Scientist: The target is a bacterial Cupin 2 conserved barrel domain-containing protein, with this sequence: MKPTLVKKGETWIKRKKDKVVWEYNKGQFDKVDIAKTKVIGRYPEAGWAANKVSTMLYFLLSGSAILTLEAGEKFRMKSDDVFILPPNTWYSIDGKFEALMVCSPVWTSDQSIKKD

The starting design is an 85-residue minibinder: MPFDIERLEREVRRIAREFRRKGGRLEHFVYTYLQRRGFDNMEEIGRRLLAHARRLRARAPEFTELERRVIRVLLDAAEDILSDR

Backbone model:
């Protein structure tokens, strides 16, 4: 991979009712990626989510959120806070916030799993 | 201008034709194509796109090799749209 600039206009944008994700990785990243998200509400909408392979971190840029682990532990996040989610960690995150999401290895949709 | 999922077969042929002219990486071309066609309600559109693209894949012999690659990439894109982080 060569040194590369990815401009915001070159992102792939996933727009949902109360969530937007700007994906900077369209297949050109090899070891780590980044996306930006803007959220109002709970992700997932019901139940829990996990990534099977990647370690993900949330870096909150603005707003606030509560990240909840399946076992019941809750973490309040504010701007500049970081939460690190190892693979196979069941969580939810709820709030009104903007964040960066960083994954290593790069995130893929087929690794994303959900349950009640 | 919204993407016309009900006429997906026509869109597959148009996508293949435009890609043959421009080249590059098919996955990037397809994603850009979808975004330009007004892909704004992603969950509903993703489910509909997935269903229609699966129907076209079942008719694979009716399509050229490039068109079959377009259908496969559209299936992957639909699954990606329905999945997020």
């Amino acid at each position: 991979m060569k040194p590369t600039l990815v401009k915001k206009g070159e992102t792939w944008i996933k727009r949902k009712k109360d969530k937007v994700v700007w994906e900077y990785n369209k297949g050109q990243f090899d070891k780590v990626d980044i996306a930006k998200t803007k959220v109002i509400g709970r992700y997932p909408e019901a139940g829990w989510a996990a990534n099977k392979v990647s370690t993900m971190l949330y870096f909150l840029l603005s707003g606030s959120a509560i990240l909840t682990l399946e076992a019941g532990e809750k973490f309040r996040m504010k701007s500049d806070d970081v939460f690190i989610l190892p693979p196979n960690t069941w969580y939810s995150i709820d709030g009104k916030f903007e964040a960066l999401m960083v994954c290593s290895p790069v995130w893929t949709s087929d690794q994303s799993i959900k349950k009640d | 201008m919204p993407f016309d999922i009900e006429r997906l077969e026509r869109e597959v042929r148009r996508i293949a034709r435009e890609f043959r002219r421009k080249g590059g990486r098919l996955e990037h071309f397809v994603y850009t194509y979808l975004q330009r066609r007004g892909f704004d309600n992603m969950e509903e559109i993703g489910r509909r796109l997935l269903a229609h693209a699966r129907r076209l894949r079942a008719r694979a012999p009716e399509f050229t090799e490039l068109e079959r690659r377009v259908i496969r990439v559209l299936l992957d894109a639909a699954e990606d749209i329905l999945s997020d982080r």

How does it sit?

Colleague: The structures and binding outcomes here are computed predictions, not measurements. The binder's second helix lies against target Trp12 and Lys26, and its Met42 meets the target strand at Lys14 and Arg15. Near the binder's C-terminus, Asp80 forms a salt bridge with target Lys14, and Asp84 with Lys16 and Lys19. Binder Arg85 pairs with target Glu23 and Asp33 while resting against Met56, Met101, Cys103 and Trp107.

Scientist: With that as the parent sequence, what do the binder edits Met42Gln and Arg85Tyr do?

Colleague: Predicted stability is about the same, so the parent stays. Gln42 loses methionine's strand contacts. Tyr85 gives up the salt bridges, but hydrogen-bonds to target Glu23 and still touches Met56, Met101 and Trp107. A large side chain with a polar tip may partly stand in for arginine.

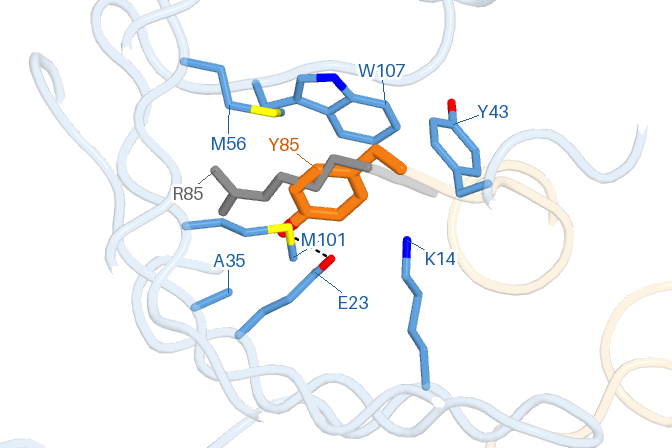
Binder edit Arg85Tyr near target Glu23, Met101 and Trp107, with the old side chain gray, the new one orange and target residues blue. Throughout, dashed lines are the polar contacts of just the one model drawn; the text goes by what most predictions agree on, which may be fewer bonds.

Scientist: And Asp80Thr, in the fourth helix, with Arg85Met?

Colleague: The calculation disfavors that design, and neither edit is kept. No reliable placement emerges, so the new contacts are unknown. Threonine lacks the charge that pairs with target Lys14, and methionine the charge that pairs with Glu23 and Asp33. Either loss could be responsible.

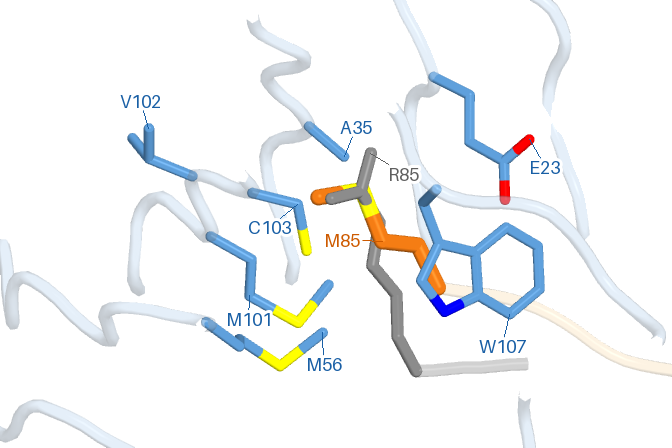
Arg85Met near target Glu23, Met56, Met101 and Trp107.

Scientist: What about Arg85Gln alone?

Colleague: It is predicted to destabilize the complex, so arginine stays. The pose is again uncertain. Glutamine is neutral and smaller than arginine or tyrosine, so I infer that it neither satisfies the target's acids nor covers the neighboring hydrophobic surface well.

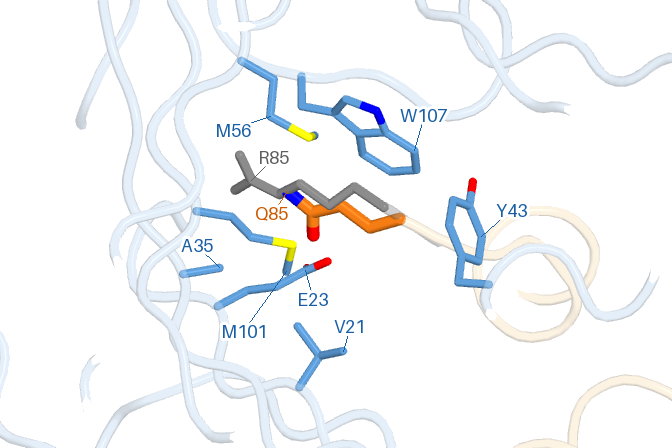
Arg85Gln near target Glu23, Met101 and Trp107.

Scientist: How does the loop edit Met42Ser fare?

Colleague: The calculation has no real preference, and the parent is retained. Serine lets go of target Lys14 and Arg15, while binder Arg25 gains hydrogen bonds to the backbone of target Gly27 and Gln28. Methionine's contacts appear dispensable, or are offset elsewhere.

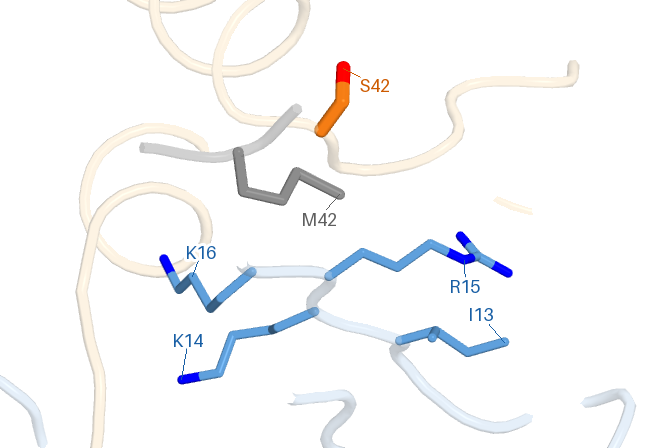
Met42Ser beside target Lys14, Arg15 and Lys16.

Scientist: What happens with Glu27Gln and His28Phe in the second helix?

Colleague: The pair is favored by the calculation and enters the parent sequence. Glu27 has no lasting contact, whereas Gln27 lies against target Lys26 and Gly27. Phe28 touches Lys26, as histidine does, makes a backbone hydrogen bond with it and also reaches Gln28. Binder Tyr31 now meets Lys26, and Leu34 meets Trp12. Neutral side chains may fit this target loop more closely, but I can't divide the credit.

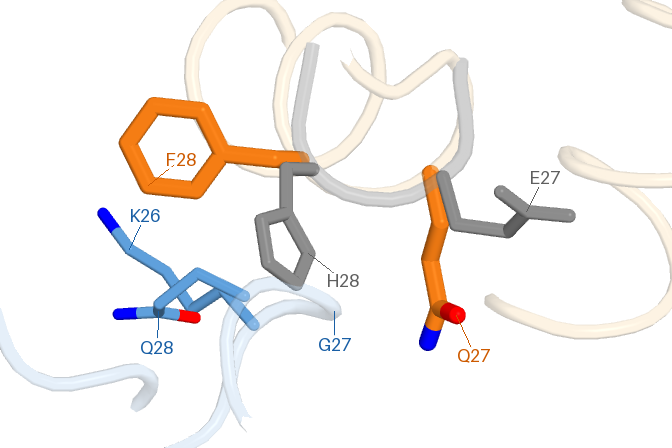
Glu27Gln and His28Phe by target Lys26, Gly27 and Gln28, with the old binder superimposed on the new pose.

Scientist: What if the tail takes Ser83Ile, Asp84Tyr and Arg85Met?

Colleague: The complex is predicted to be greatly destabilized, and the parent stands. In the parent, Ser83's backbone bonds to target Lys16, Asp84 pairs with Lys19, and Arg85 with Glu23 and Asp33. The edited tail has no dependable pose, plausibly because its charged side chains are gone.

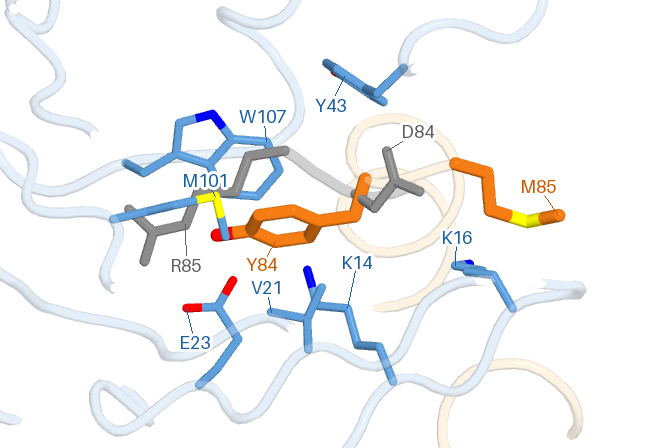
Asp84Tyr and Arg85Met near target Lys16, Glu23 and Trp107, with the variant superimposed on the parent's pose.

Scientist: And Leu34Gln, in the second helix?

Colleague: That single edit is strongly disfavored by the calculation and is dropped. Leucine rests against target Trp12, while the glutamine design cannot be placed with confidence. A polar amide is probably a poor substitute for a hydrocarbon against the indole ring.

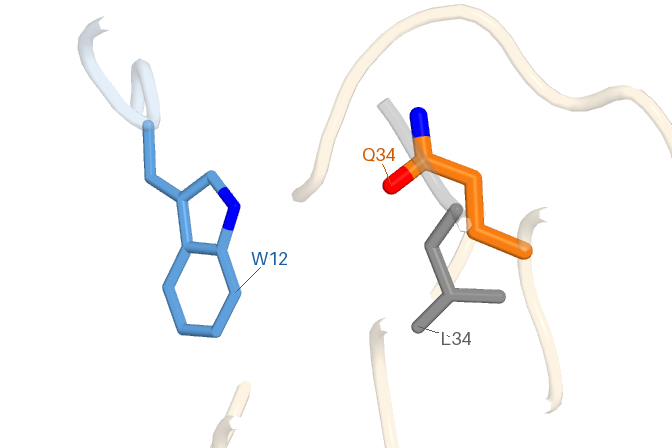
Leu34Gln beside target Trp12.

Scientist: How about Tyr31Phe, Asp84Glu and Arg85Met together?

Colleague: A large destabilization is predicted, so none is adopted. There is no trustworthy pose to inspect. The edits remove a hydroxyl from the ring touching target Trp12 and Lys26, lengthen the acid facing Lys19, and take away the charge facing Glu23 and Asp33. Their effects can't be separated.

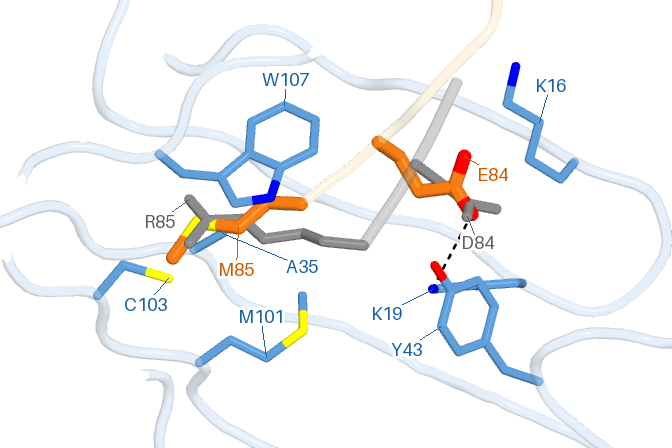
Asp84Glu and Arg85Met near target Lys16, Lys19, Met101 and Trp107.

Scientist: What comes of Phe28Leu, Glu43Gly and Ile81Val?

Colleague: Predicted stability hardly moves, and the parent carries on. Leu28 still touches target Lys26 and Gln28, without the backbone bond. Glu43, in the third helix, only grazes Arg15, so glycine gives up little. Val81 keeps contact with Trp12 but loses the backbone bond to Lys16. Smaller hydrophobic residues seem tolerable in this combination.

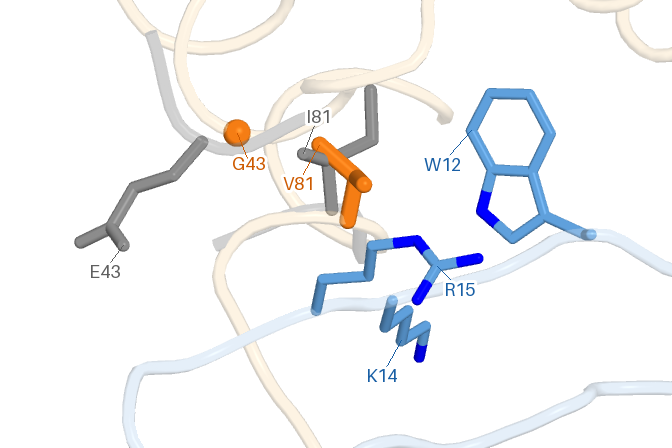
Glu43Gly and Ile81Val with target Trp12, Lys14 and Arg15.

Scientist: And Leu34Ile, Asp80Glu and Asp84Lys?

Colleague: The calculation heavily disfavors them, leaving the parent in place. The pose is unresolved. Lys84 would bring a positive charge toward target Lys16 and Lys19, which makes repulsion a likely contributor. Altered shape against Trp12 or a longer acid at Lys14 could also matter.

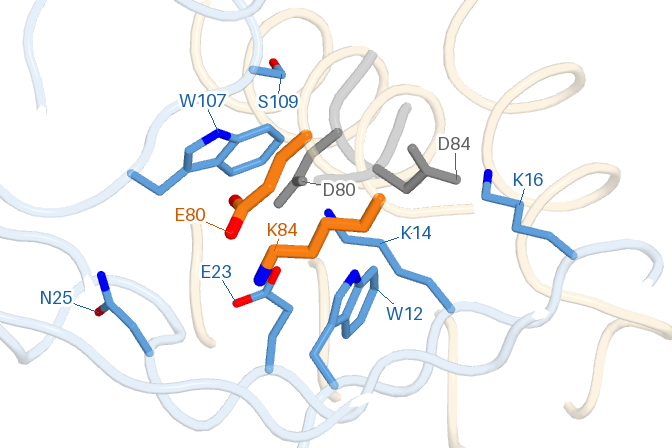
Asp80Glu and Asp84Lys near target Trp12, Lys14 and Lys16, with the variant overlaid on the parent's pose.

Scientist: What does Met42Thr do?

Colleague: It is predicted to stabilize the complex and joins the parent sequence. Met42 touches target Trp12 in the outgoing parent, whereas threonine only brushes Arg15. Binder Asn41 now meets Trp12 and hydrogen-bonds to the Ile13 backbone, and binder Arg25 pairs with target Asp30. The benefit looks indirect, perhaps through loop shape. Small size alone may not suffice, since serine makes no difference in the starting design.

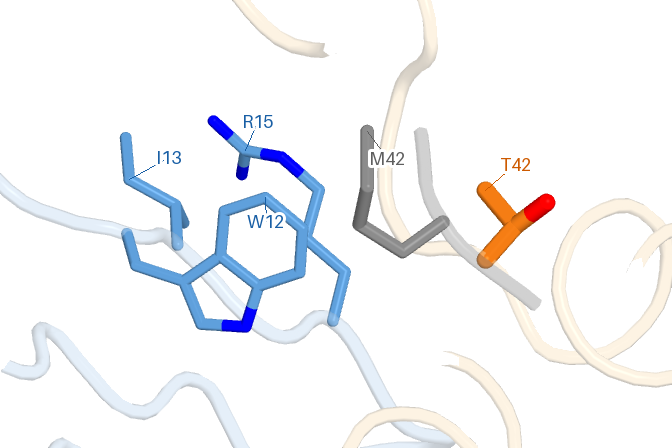
Met42Thr near target Trp12, Ile13 and Arg15.

Scientist: How does Gln35Met, in the second helix, compare?

Colleague: It is disfavored by the calculation, so glutamine remains. Gln35 hydrogen-bonds to target Lys26 and the Thr11 backbone. Methionine touches Glu10, Thr11, Trp12 and Lys26 but cannot replace those bonds, and binder Thr32 loses its bond to Lys26 too. Broader contact apparently doesn't compensate, even with a new salt bridge from binder Asp40 to target Arg15.

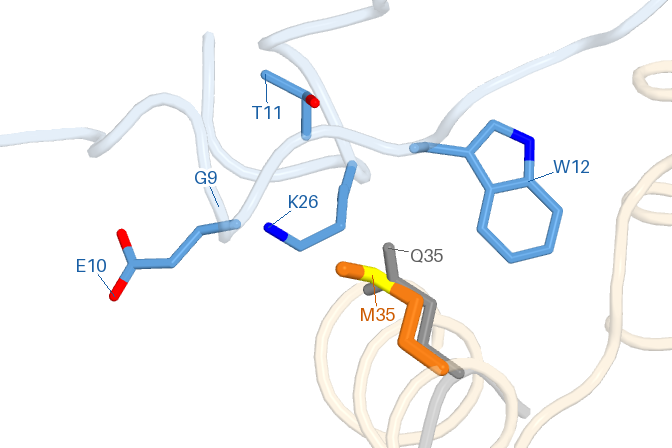
Gln35Met among target Glu10, Thr11, Trp12 and Lys26.

Scientist: What about Arg7Asn and Phe39Pro, both in loops, with Glu79Lys in the fourth helix?

Colleague: The calculation favors this design, which becomes the parent sequence. Positions 7 and 39 have no persistent target contact before or after, and 79 only skims target Ser109, so their own contacts don't explain it. Elsewhere, binder Asp40 gains a salt bridge with target Arg15, Gln35 shifts its backbone partner from Thr11 to Gly9, and Arg25 releases Asp30. Proline might stiffen the loop beside Asp40, but that is conjecture.

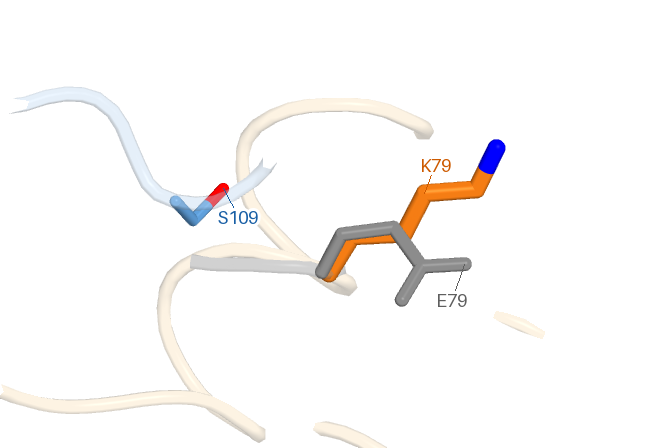
Glu79Lys near target Ser109.

Scientist: And Gln35Arg with Asp84Leu?

Colleague: They are predicted to destabilize the complex substantially and are set aside. Arg35 still bonds to the target Gly9 backbone and adds Thr11. Leu84 lies against Lys14, Lys16, Lys19 and Val21 but cannot form the Lys19 salt bridge, and binder Ile81 and Ser83 lose their backbone bonds to Lys16. I suspect the missing acid, though it isn't isolated.

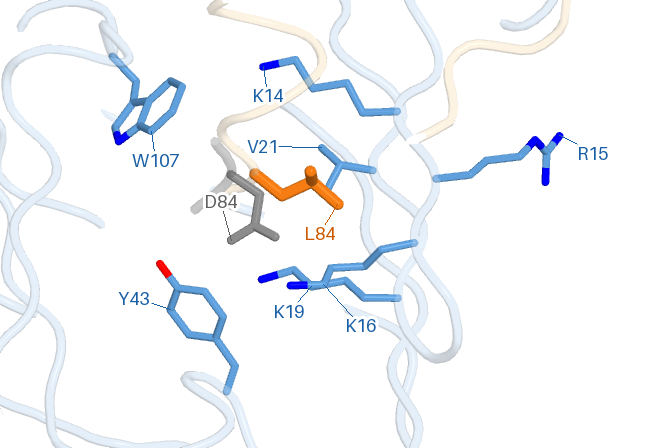
Asp84Leu near target Lys14, Lys16, Lys19 and Val21.

Scientist: What is the outcome of Thr32Asp, in the second helix, with the loop edit Asn41Trp?

Colleague: That design is sharply disfavored by the calculation, and the parent holds. Asp32 turns a hydrogen bond with target Lys26 into a salt bridge. Trp41 still touches Trp12, but asparagine's bonds to the Ile13 and Arg15 backbone disappear, as does binder Asp40's pairing with Arg15. The bulky ring may push the loop off the strand.

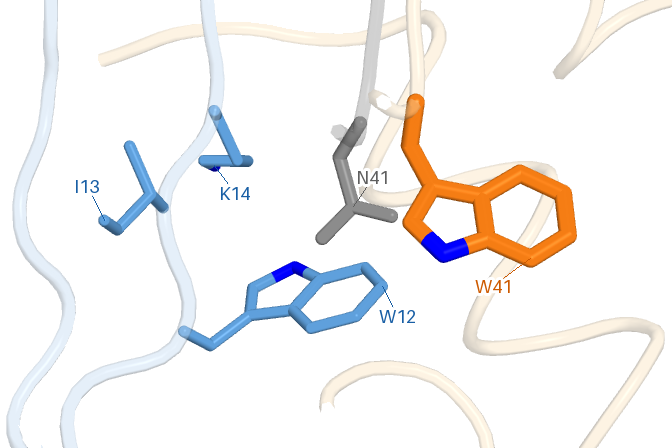
Asn41Trp beside target Trp12, Ile13 and Lys14.

Scientist: How do Ala77Leu, Asp80Glu and Ile81Ala fare in the fourth helix?

Colleague: The prediction is a much less stable complex, so they aren't kept. Leu77, like alanine, scarcely reaches target Trp12. Glu80 keeps the Lys14 salt bridge and bonds to Ser109, but no longer hydrogen-bonds to Trp12. Ala81 loses the backbone bond to Lys16. The binder shifts, and its Phe28 leaves target Lys26 and Gln28, suggesting that reshaping this helix disturbs the wider fit.

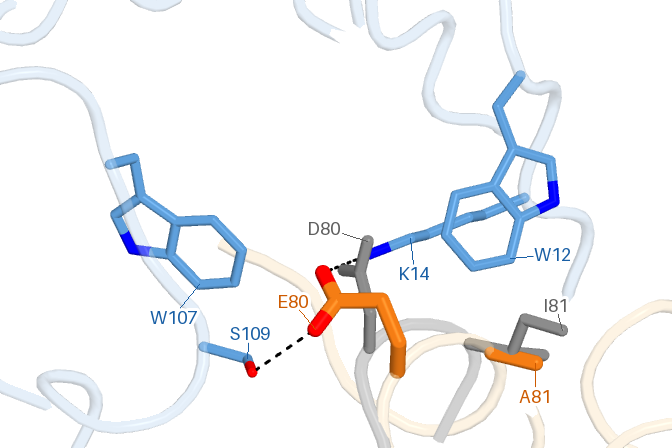
Asp80Glu and Ile81Ala near target Trp12, Lys14 and Ser109.

Scientist: And Tyr31Phe with Ile81Val?

Colleague: The calculation disfavors the pair by a wide margin, and the parent is unchanged. Phe31 keeps target Trp12 but loses Lys26, and Val81 loses Trp12. Binder Thr32's bond to Lys26 also goes. Valine is tolerated in an earlier combination, which casts suspicion on the missing hydroxyl, but the backgrounds differ.

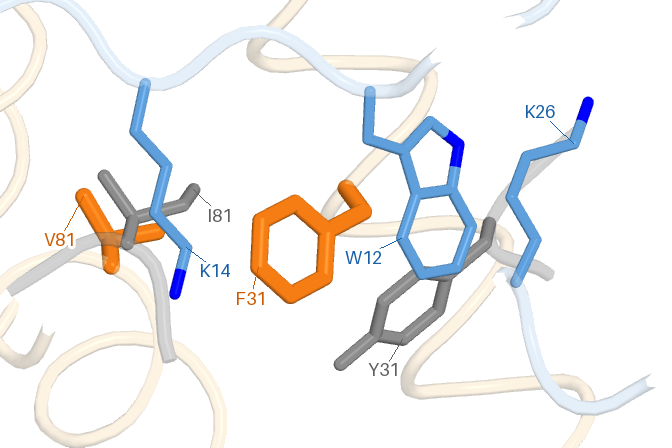
Tyr31Phe and Ile81Val near target Trp12, Lys14 and Lys26.

Scientist: Which design is best overall?

Colleague: The one carrying Arg7Asn, Glu27Gln, His28Phe, Phe39Pro, Met42Thr and Glu79Lys. The calculation favors it greatly over the start, and its interface is confidently modeled. Its sequence is: MPFDIENLEREVRRIAREFRRKGGRLQFFVYTYLQRRGPDNTEEIGRRLLAHARRLRARAPEFTELERRVIRVLLDAAKDILSDR

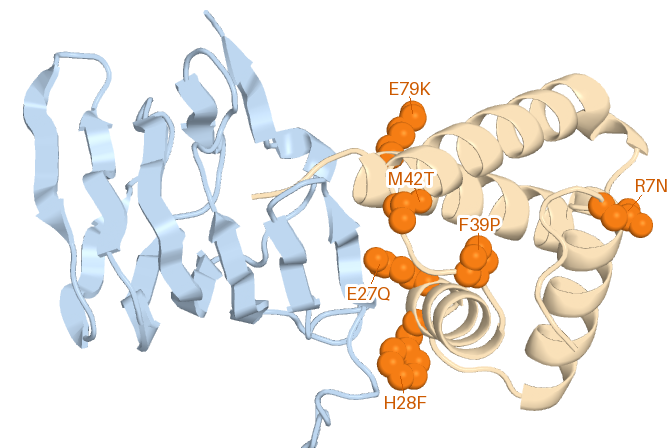
The final complex, with the target pale blue, the binder pale orange and side chains that differ from the start as orange spheres.

Scientist: So what does this target want from a binder?

Colleague: The predictions favor hydrophobic cover for target Trp12, from binder Leu34, Tyr31 and Ile81. At the target's Lys26 loop, they favor neutral Gln27 and a hydrophobic residue at 28, with Thr32 offering a hydrogen bond. Gln35 and Asn41 supply amides for the target backbone, and threonine is preferred at 42.

They also favor matched charges: binder Asp40, Asp80 and Asp84 facing target Arg15, Lys14 and Lys19, and Arg85 reaching Glu23 and Asp33 across a hydrophobic patch.

The single edits to avoid are glutamine at 34 or 85 and methionine at 35. Replacing either tail aspartate, adding bulk at 41 or removing the Tyr31 hydroxyl also looks risky, though that evidence comes only from combined edits.